The target is a phage protein with this sequence: MKLKMHTPDGSVIVESNLVTQFYPDFDSGGELTTIETVSPTGETFSVKVKHSFMQVTGALATAWSVDEKKAEGAAQ

The starting nanobody, numbered sequentially like the target, was: QLQLVESGGGLVQAGGSMRLSCAASRNTFFSSMGWHRQAPGKQRELVAKISFVGIDYADSVKGRFTISRDNTKNTVYLQMNSLKVEDTAVYYCAARASILGPLYWGQGTQVTVSS

Predicted starting complex, target first:
Amino acid sequence: MKLKMHTPDGSVIVESNLVTQFYPDFDSGGELTTIETVSPTGETFSVKVKHSFMQVTGALATAWSVDEKKAEGAAQ
Amino acid sequence: QLQLVESGGGLVQAGGSMRLSCAASRNTFFSSMGWHRQAPGKQRELVAKISFVGIDYADSVKGRFTISRDNTKNTVYLQMNSLKVEDTAVYYCAARASILGPLYWGQGTQVTVSS
Repeated sequence: MKLKMHTPDGSVIVESNLVTQFYPDFDSGGELTTIETVSPTGETFSVKVKHSFMQVTGALATAWSVDEKKAEGAAQ
Repeated sequence: QLQLVESGGGLVQAGGSMRLSCAASRNTFFSSMGWHRQAPGKQRELVAKISFVGIDYADSVKGRFTISRDNTKNTVYLQMNSLKVEDTAVYYCAARASILGPLYWGQGTQVTVSS
């Protein structure tokens, strides 16, 4: 699932299926959240989004619930 | 570096109970968490998993083991009741963020059930 998130410089599209981990950005005191992703070739990327850890958690939990239900249904 | 840390293992008599815990070393969140086990000379097997689509148990533990999760602490638990000698194994915590992402593994905790 594609999520549009704000960054300090604009916006980024985060693919929820490619997220490997995320956590509060310590250098920003938690005003930014670091999201790590993996490319199809296995390369890891990180992006800092202008959302709190709790905001990102809410967005990703919702997206992952949808992603998981779609994966279960696609077995039909 | 993100790590999963298990606790609660040890020695218990057959018919007894034990509770395992697992927490992430970093403030993060996972779409699923679960437990696997590996007995000496055997392959690692799924014991229990909790995800957005529900809870899954191995047939050999159904009715005896209960998985639960505390989302506020990003912690998963395994309550093991009516333990059998056959439950003796190293128990591993596992978790993943996205359903297509890698599994993160803990180092394991030994559970030994004596008769």

All structures and binding outcomes here were predicted by a computational model, and none was measured in an experiment.

## Candidate 1: position 29

F29W, in CDR1, was predicted to be strongly deleterious. The binder's Phe29 had rested against target Phe22 and Thr57, and with tryptophan there the model could no longer place the nanobody reliably. Both side chains are aromatic, so the larger indole ring probably had the wrong size or shape for the site.

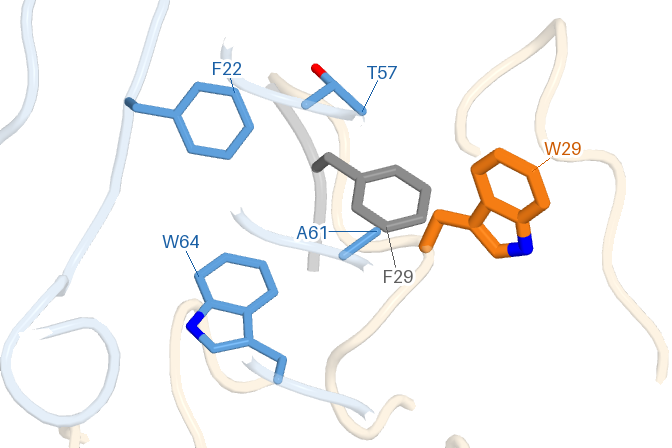
F29W laid onto the earlier design's pose near target Phe22, Thr57 and Trp64, with the old side chain gray, the new one orange and target residues blue. The close-ups each come from a single predicted structure, whose polar contacts are dashed; the text follows the consensus of the predictions, so the two can differ.

## Candidate 2: positions 52, 53 and 99

F52D+V53I+I99S gave a large predicted loss. In CDR2, Phe52 had covered target Ala61, Trp64 and Ser65, and Val53 had touched target Glu68 and Glu72. Ile99 of CDR3 had lain against target Asp67 and Glu68. No dependable complex emerged. Aspartate may have been unwelcome beside this acidic helix, but its effect was not isolated.

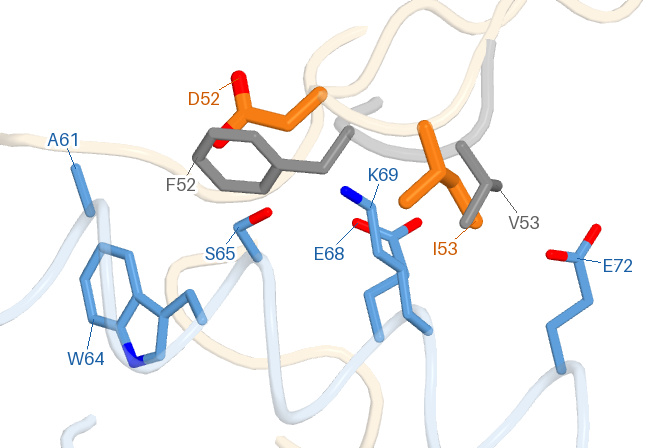
F52D and V53I overlaid on the earlier pose, beside target Trp64, Ser65, Glu68 and Glu72.

## Candidate 3: position 99

I99H was predicted to be neutral, and the starting design remained the current lead. Histidine kept the contacts with target Asp67 and Glu68 and added Ala71. Meanwhile, target Val19 lost its contact with binder Ala97 and its backbone pairing with binder Ser98, so gains and losses may have cancelled.

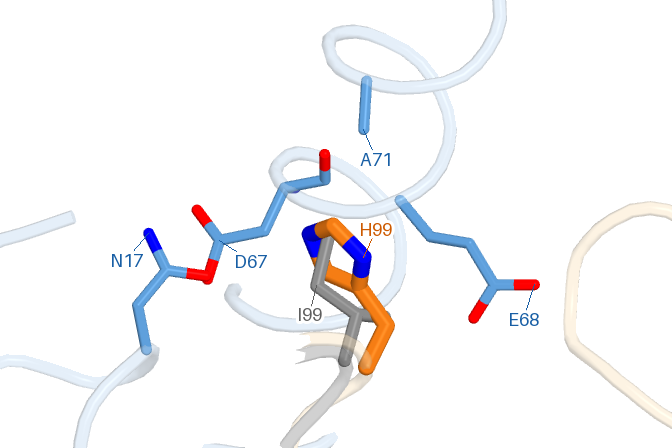
I99H with target Asn17, Asp67, Glu68 and Ala71.

## Candidate 4: positions 26, 53 and 97

By the model, R26L+V53H+A97F was far less likely to bind. Arg26 of CDR1 had hydrogen-bonded to target Gln21 and leaned on Tyr23, while Ala97 of CDR3 had faced target Val19, Thr20 and Trp64. Leucine's side chain cannot make that hydrogen bond. However, with every CDR altered and no trustworthy placement, the cause stayed open.

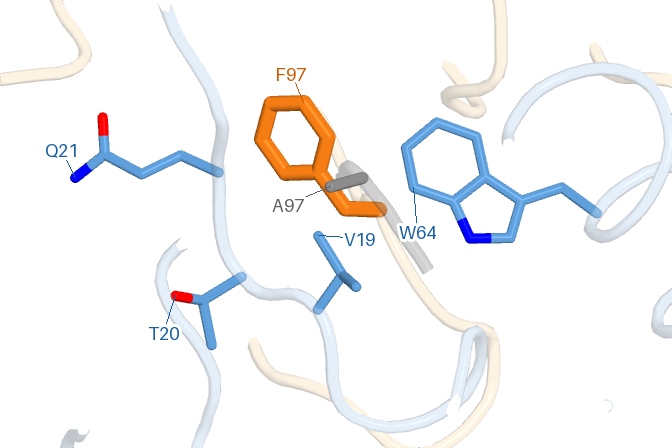
A97F superimposed on the earlier pose, among target Val19, Thr20, Gln21 and Trp64.

## Candidate 5: position 26

R26E was predicted to diminish binding sharply. Arginine can donate hydrogen bonds and lie along an aromatic ring, which suited target Gln21 and Tyr23. Glutamate is shorter, oppositely charged and lacks those donor groups, any of which could explain why the model found no convincing complex.

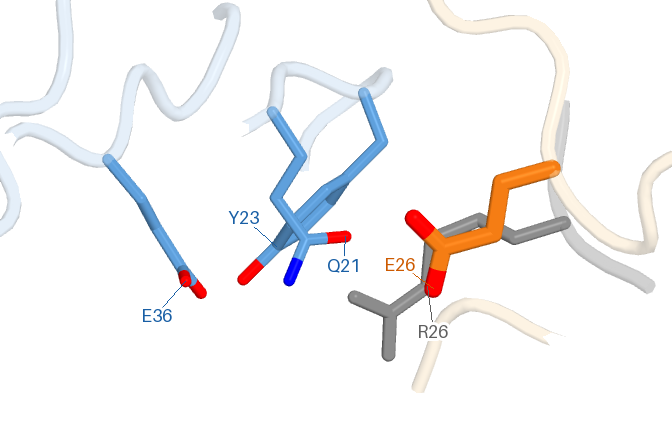
R26E set onto the earlier pose, near target Gln21, Tyr23 and Glu36.

## Candidate 6: positions 26, 51 and 104

Predicted binding was much weaker with R26K+S51D+Y104V. Each original residue had made a hydrogen bond: Arg26 to target Gln21, Ser51 of CDR2 to target Glu68, and Tyr104 of CDR3 to the backbone of target Thr20. The changes put all these bonds at risk and may have set two acidic groups side by side. The variant's position was too uncertain to tell which mattered.

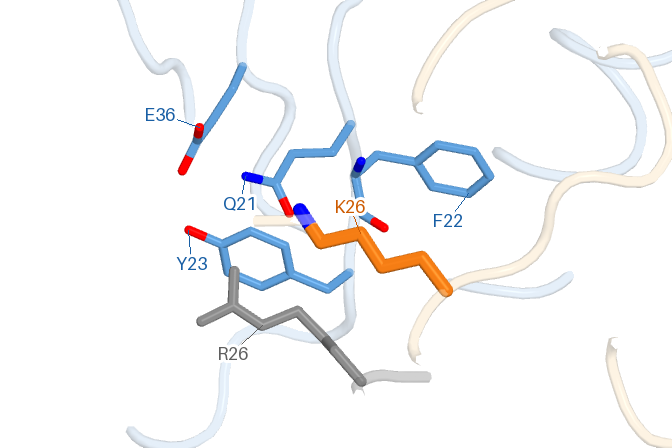
R26K overlaid on the earlier pose, with target Gln21, Phe22, Tyr23 and Glu36.

## Candidate 7: positions 28, 29 and 98

T28I+F29I+S98W brought a heavy predicted loss. Binder Thr28 had hydrogen-bonded to the backbone of target Phe22, a residue that binder Phe29 also touched. Ser98 of CDR3 had bonded to the target backbone at Asn17 and Val19. Tryptophan may have crowded that close approach, though the model offered no reliable arrangement and the CDR1 changes could also have contributed.

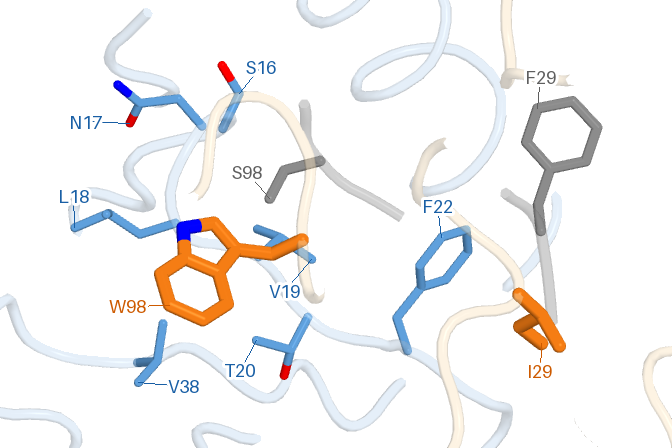
S98W and F29I with target Asn17, Val19, Thr20 and Phe22.

## Candidate 8: positions 52, 53 and 98

F52V+V53I+S98G was predicted to boost binding and became the current lead. Val52 lay against target Trp64, Ser65 and Glu68, without the former backbone hydrogen bond to Glu68. Ile53 retained target Glu68 and traded Glu72 for Ser65 and Lys69.

Gly98 gave up serine's side-chain bonds but stayed paired with the backbone of target Val19, while binder Ile99 and Gly101 gained backbone bonds to target Asn17. Contacts from binder Asn27 to target Pro24 and from binder Ile99 to target Glu68 disappeared. Glycine's flexibility may have let CDR3 settle along the target backbone, but the credit belongs to the set of changes.

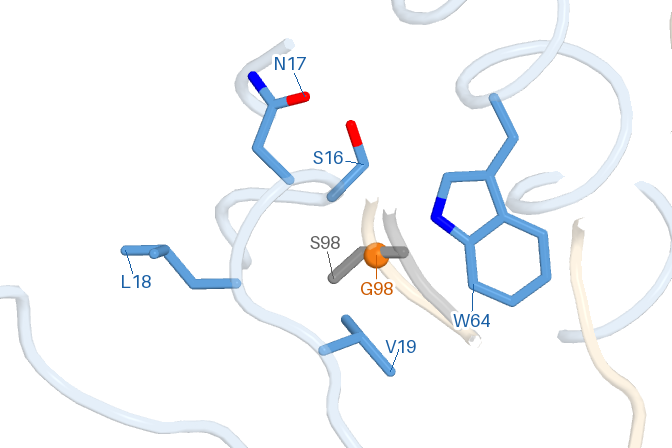
S98G beside target Asn17, Leu18, Val19 and Trp64.

## Candidate 9: position 31

S31N, in CDR1, produced a predicted gain and was carried forward. Serine had touched only target Trp64. Asparagine kept that contact and hydrogen-bonded to target Glu68, probably because its longer side chain brought an amide donor within reach. Glu68 lost its bond to binder Ser51 but regained contact with binder Ile99.

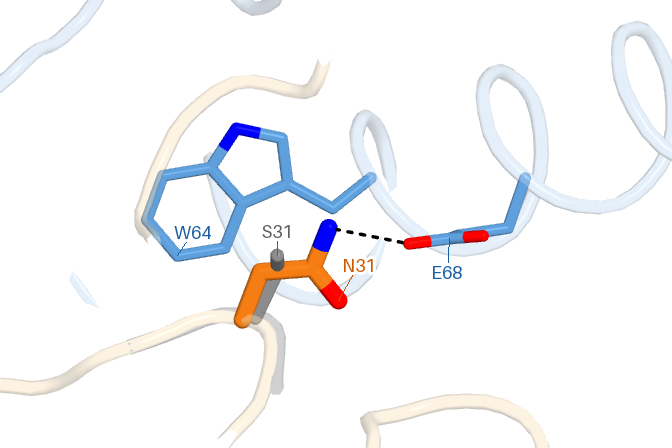
S31N with target Trp64 and Glu68.

## Candidate 10: position 53

I53H was less likely to bind than the current lead, by the model. Histidine stayed against target Glu68 and Lys69 and formed a hydrogen bond to Glu72, but it left Ser65, and binder Asn31 fitted less closely against target Glu68. A new hydrogen bond must compete with water, and this one apparently did not repay the lost packing.

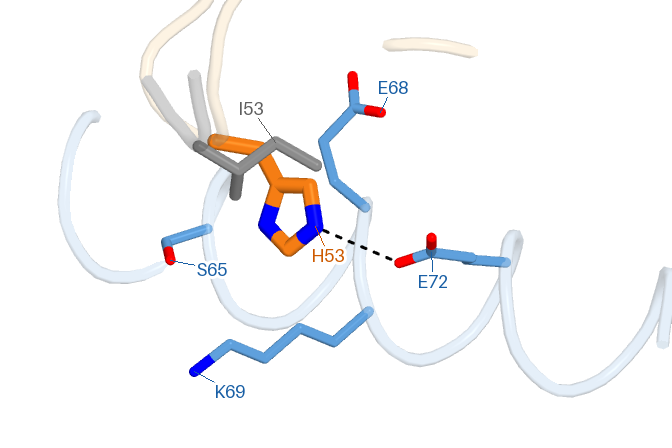
I53H among target Ser65, Glu68, Lys69 and Glu72.

## Candidate 11: positions 29, 53 and 101

F29W+I53M+G101P was predicted to be highly deleterious. Trp29 added target Phe53 and Ala61 to its predecessor's contacts, whereas Met53 kept only target Glu68. Pro101 lost glycine's backbone bond to target Asn17, consistent with proline's rigidity and missing amide hydrogen. Binder Val52 and Ala97 also drew away from target Ser65 and Val19, respectively. Broader contact at one position thus came with losses across the interface.

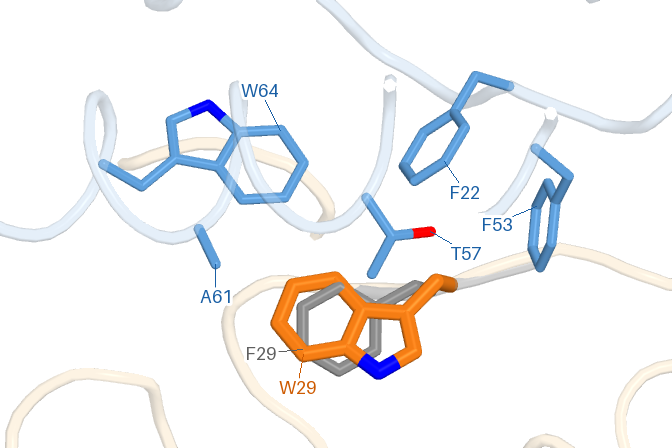
F29W with target Phe22, Phe53, Thr57, Ala61 and Trp64.

## Candidate 12: positions 29, 53 and 98

A large predicted loss followed F29L+I53R+G98T. Leucine removed the aromatic ring that had met target Phe22, Thr57 and Trp64. Arginine introduced a positive charge where isoleucine had touched both Glu68 and Lys69 of the target, and threonine put a branched side chain where glycine had paired with target Val19. Without a credible modelled complex, these possible causes could not be separated.

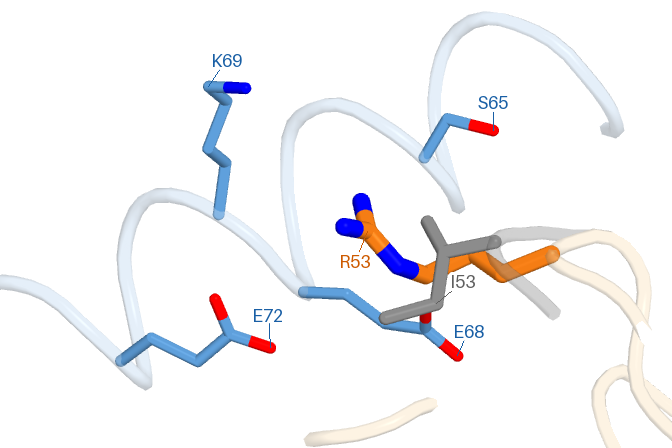
I53R near target Ser65, Glu68, Lys69 and Glu72.

## Candidate 13: position 104

Y104R made predicted binding far weaker. The binder's tyrosine had hydrogen-bonded to the backbone of target Thr20, and its replacement left the docking uncertain. Arginine can also donate hydrogen bonds, so the result suggests that the rigid ring and the placement of its hydroxyl mattered.

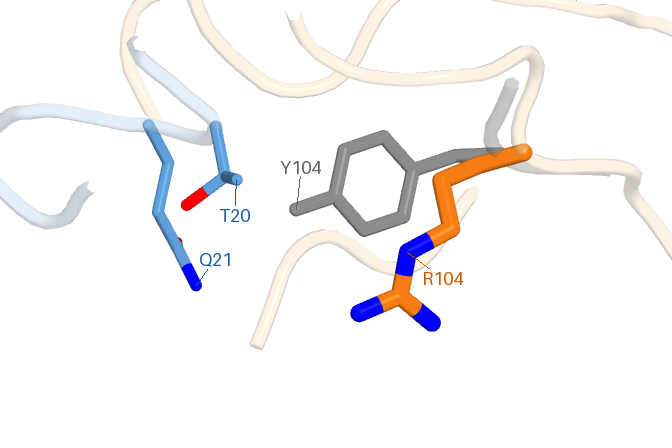
Y104R laid over the earlier pose, next to target Thr20 and Gln21.

## Candidate 14: position 97

A97F on its own was predicted to be beneficial and joined the current lead. Phenylalanine preserved alanine's contacts with target Val19, Thr20 and Trp64 and extended to Gln21 and Phe22. The ring probably filled spare room between the target's strand and helix. The same change had been part of candidate 4, where its companions or the earlier background may have hidden its value.

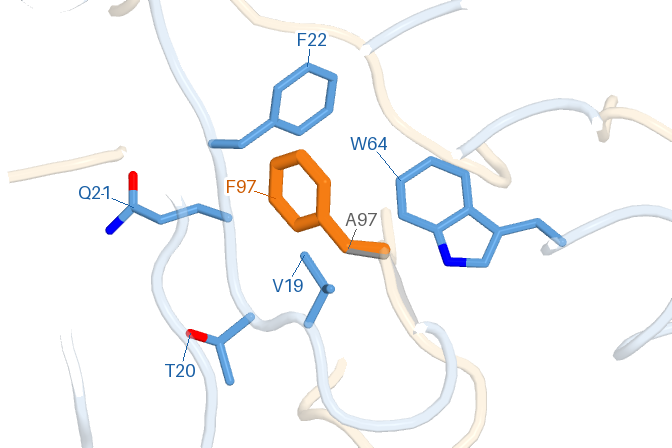
A97F among target Val19, Thr20, Gln21, Phe22 and Trp64.

## Candidate 15: position 31

The model judged N31P much less likely to bind. Asparagine had touched target Trp64 and hydrogen-bonded to Glu68. Proline cannot donate that bond and may also have distorted CDR1, which would fit the failure to find a well-defined complex.

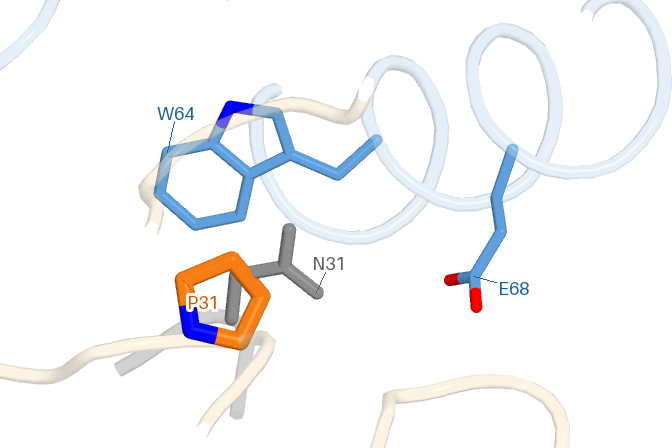
N31P beside target Trp64 and Glu68.

## Candidate 16: positions 29, 53 and 97

F29I+I53L+F97M was predicted to diminish binding greatly. Leu53 and Met97 reached the same target residues as their predecessors. Ile29 kept target Thr57 but exchanged Phe22 and Trp64 for Phe53, and binder Asn27 lost target Pro24. The clearest disruption lay in CDR1, although keeping the same neighbours elsewhere does not guarantee an equally good fit.

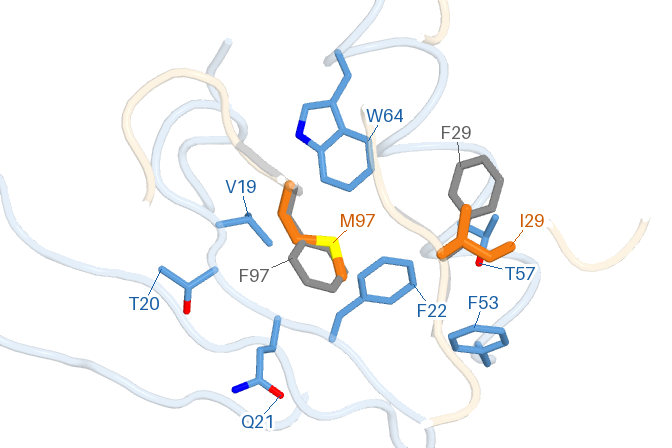
F97M and F29I with target Val19, Phe22, Phe53, Thr57 and Trp64.

## Candidate 17: position 100

L100I, in CDR3, caused a steep predicted loss. Leucine had touched target Asn17 and Leu18 and paired with the backbone of Asn17. Isoleucine merely touched Asn17, and binder Gly98 lost its backbone bond to target Val19. Other contacts shifted, and new hydrogen bonds from binder Ser51 to target Glu68 and from binder Phe97 to target Trp64 did not compensate. Isoleucine branches closer to the main chain, which may have pushed the loop out of alignment.

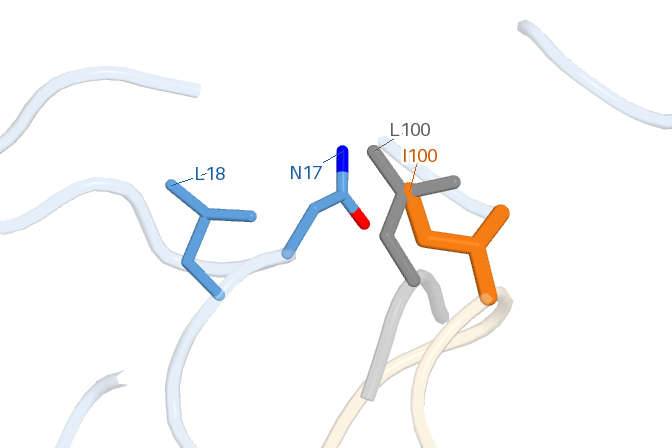
L100I next to target Asn17 and Leu18.

## Candidate 18: position 29

F29I alone was predicted to be deleterious and was not kept. Isoleucine again lost target Phe22 and Trp64 while touching Phe53 and Thr57, suggesting that a phenyl ring better spans this aromatic patch. The loss was smaller than in candidate 16, so one or both of the other changes there probably added to the cost.

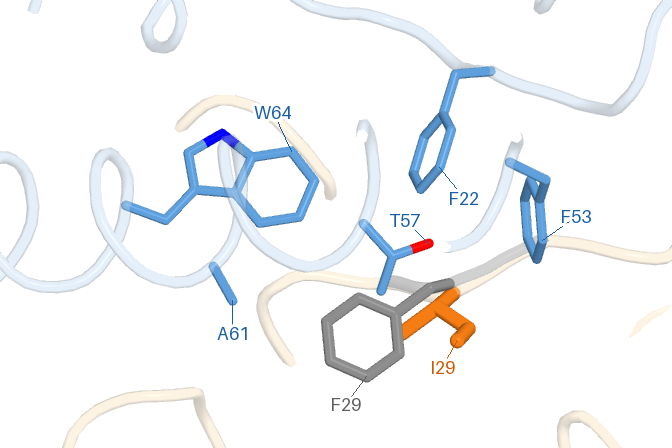
F29I among target Phe22, Phe53, Thr57, Ala61 and Trp64.

## The final design and the target's preferences

Candidate 14 was the best overall, carrying S31N+F52V+V53I+A97F+S98G. Its predicted binding was much stronger than that of the starting design, and its interface was modelled with confidence.

Its sequence was: QLQLVESGGGLVQAGGSMRLSCAASRNTFFNSMGWHRQAPGKQRELVAKISVIGIDYADSVKGRFTISRDNTKNTVYLQMNSLKVEDTAVYYCAARFGILGPLYWGQGTQVTVSS

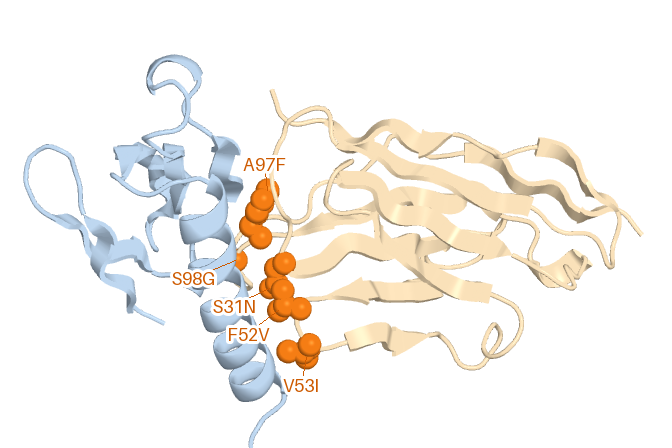
The whole final complex, with the target pale blue, the binder pale orange and the side chains that differ from the start as orange spheres.

The predictions favored phenylalanine at binder positions 29 and 97, both meeting target Phe22 and Trp64. Along the target strand, binder Arg26, Thr28 and Tyr104 supplied hydrogen bonds. On the helix, target Glu68 took a hydrogen bond from binder Asn31 and a salt bridge from binder Arg96, a position never varied. The aliphatic Val52 and Ile53 in CDR2 and the flexible Gly98 in CDR3 were favored as a group. Binder residues 98 to 100 paired with the target backbone at Asn17 and Val19, with leucine preferred at 100, while position 99 tolerated histidine in the starting design.

In the binder, the predictions argued against tryptophan or isoleucine at 29, glutamate at 26, proline at 31, histidine at 53, isoleucine at 100 and arginine at 104. Overall, they favored filling the space between the target's strand and helix with well-fitted aromatic rings while preserving the backbone hydrogen bonds of CDR3.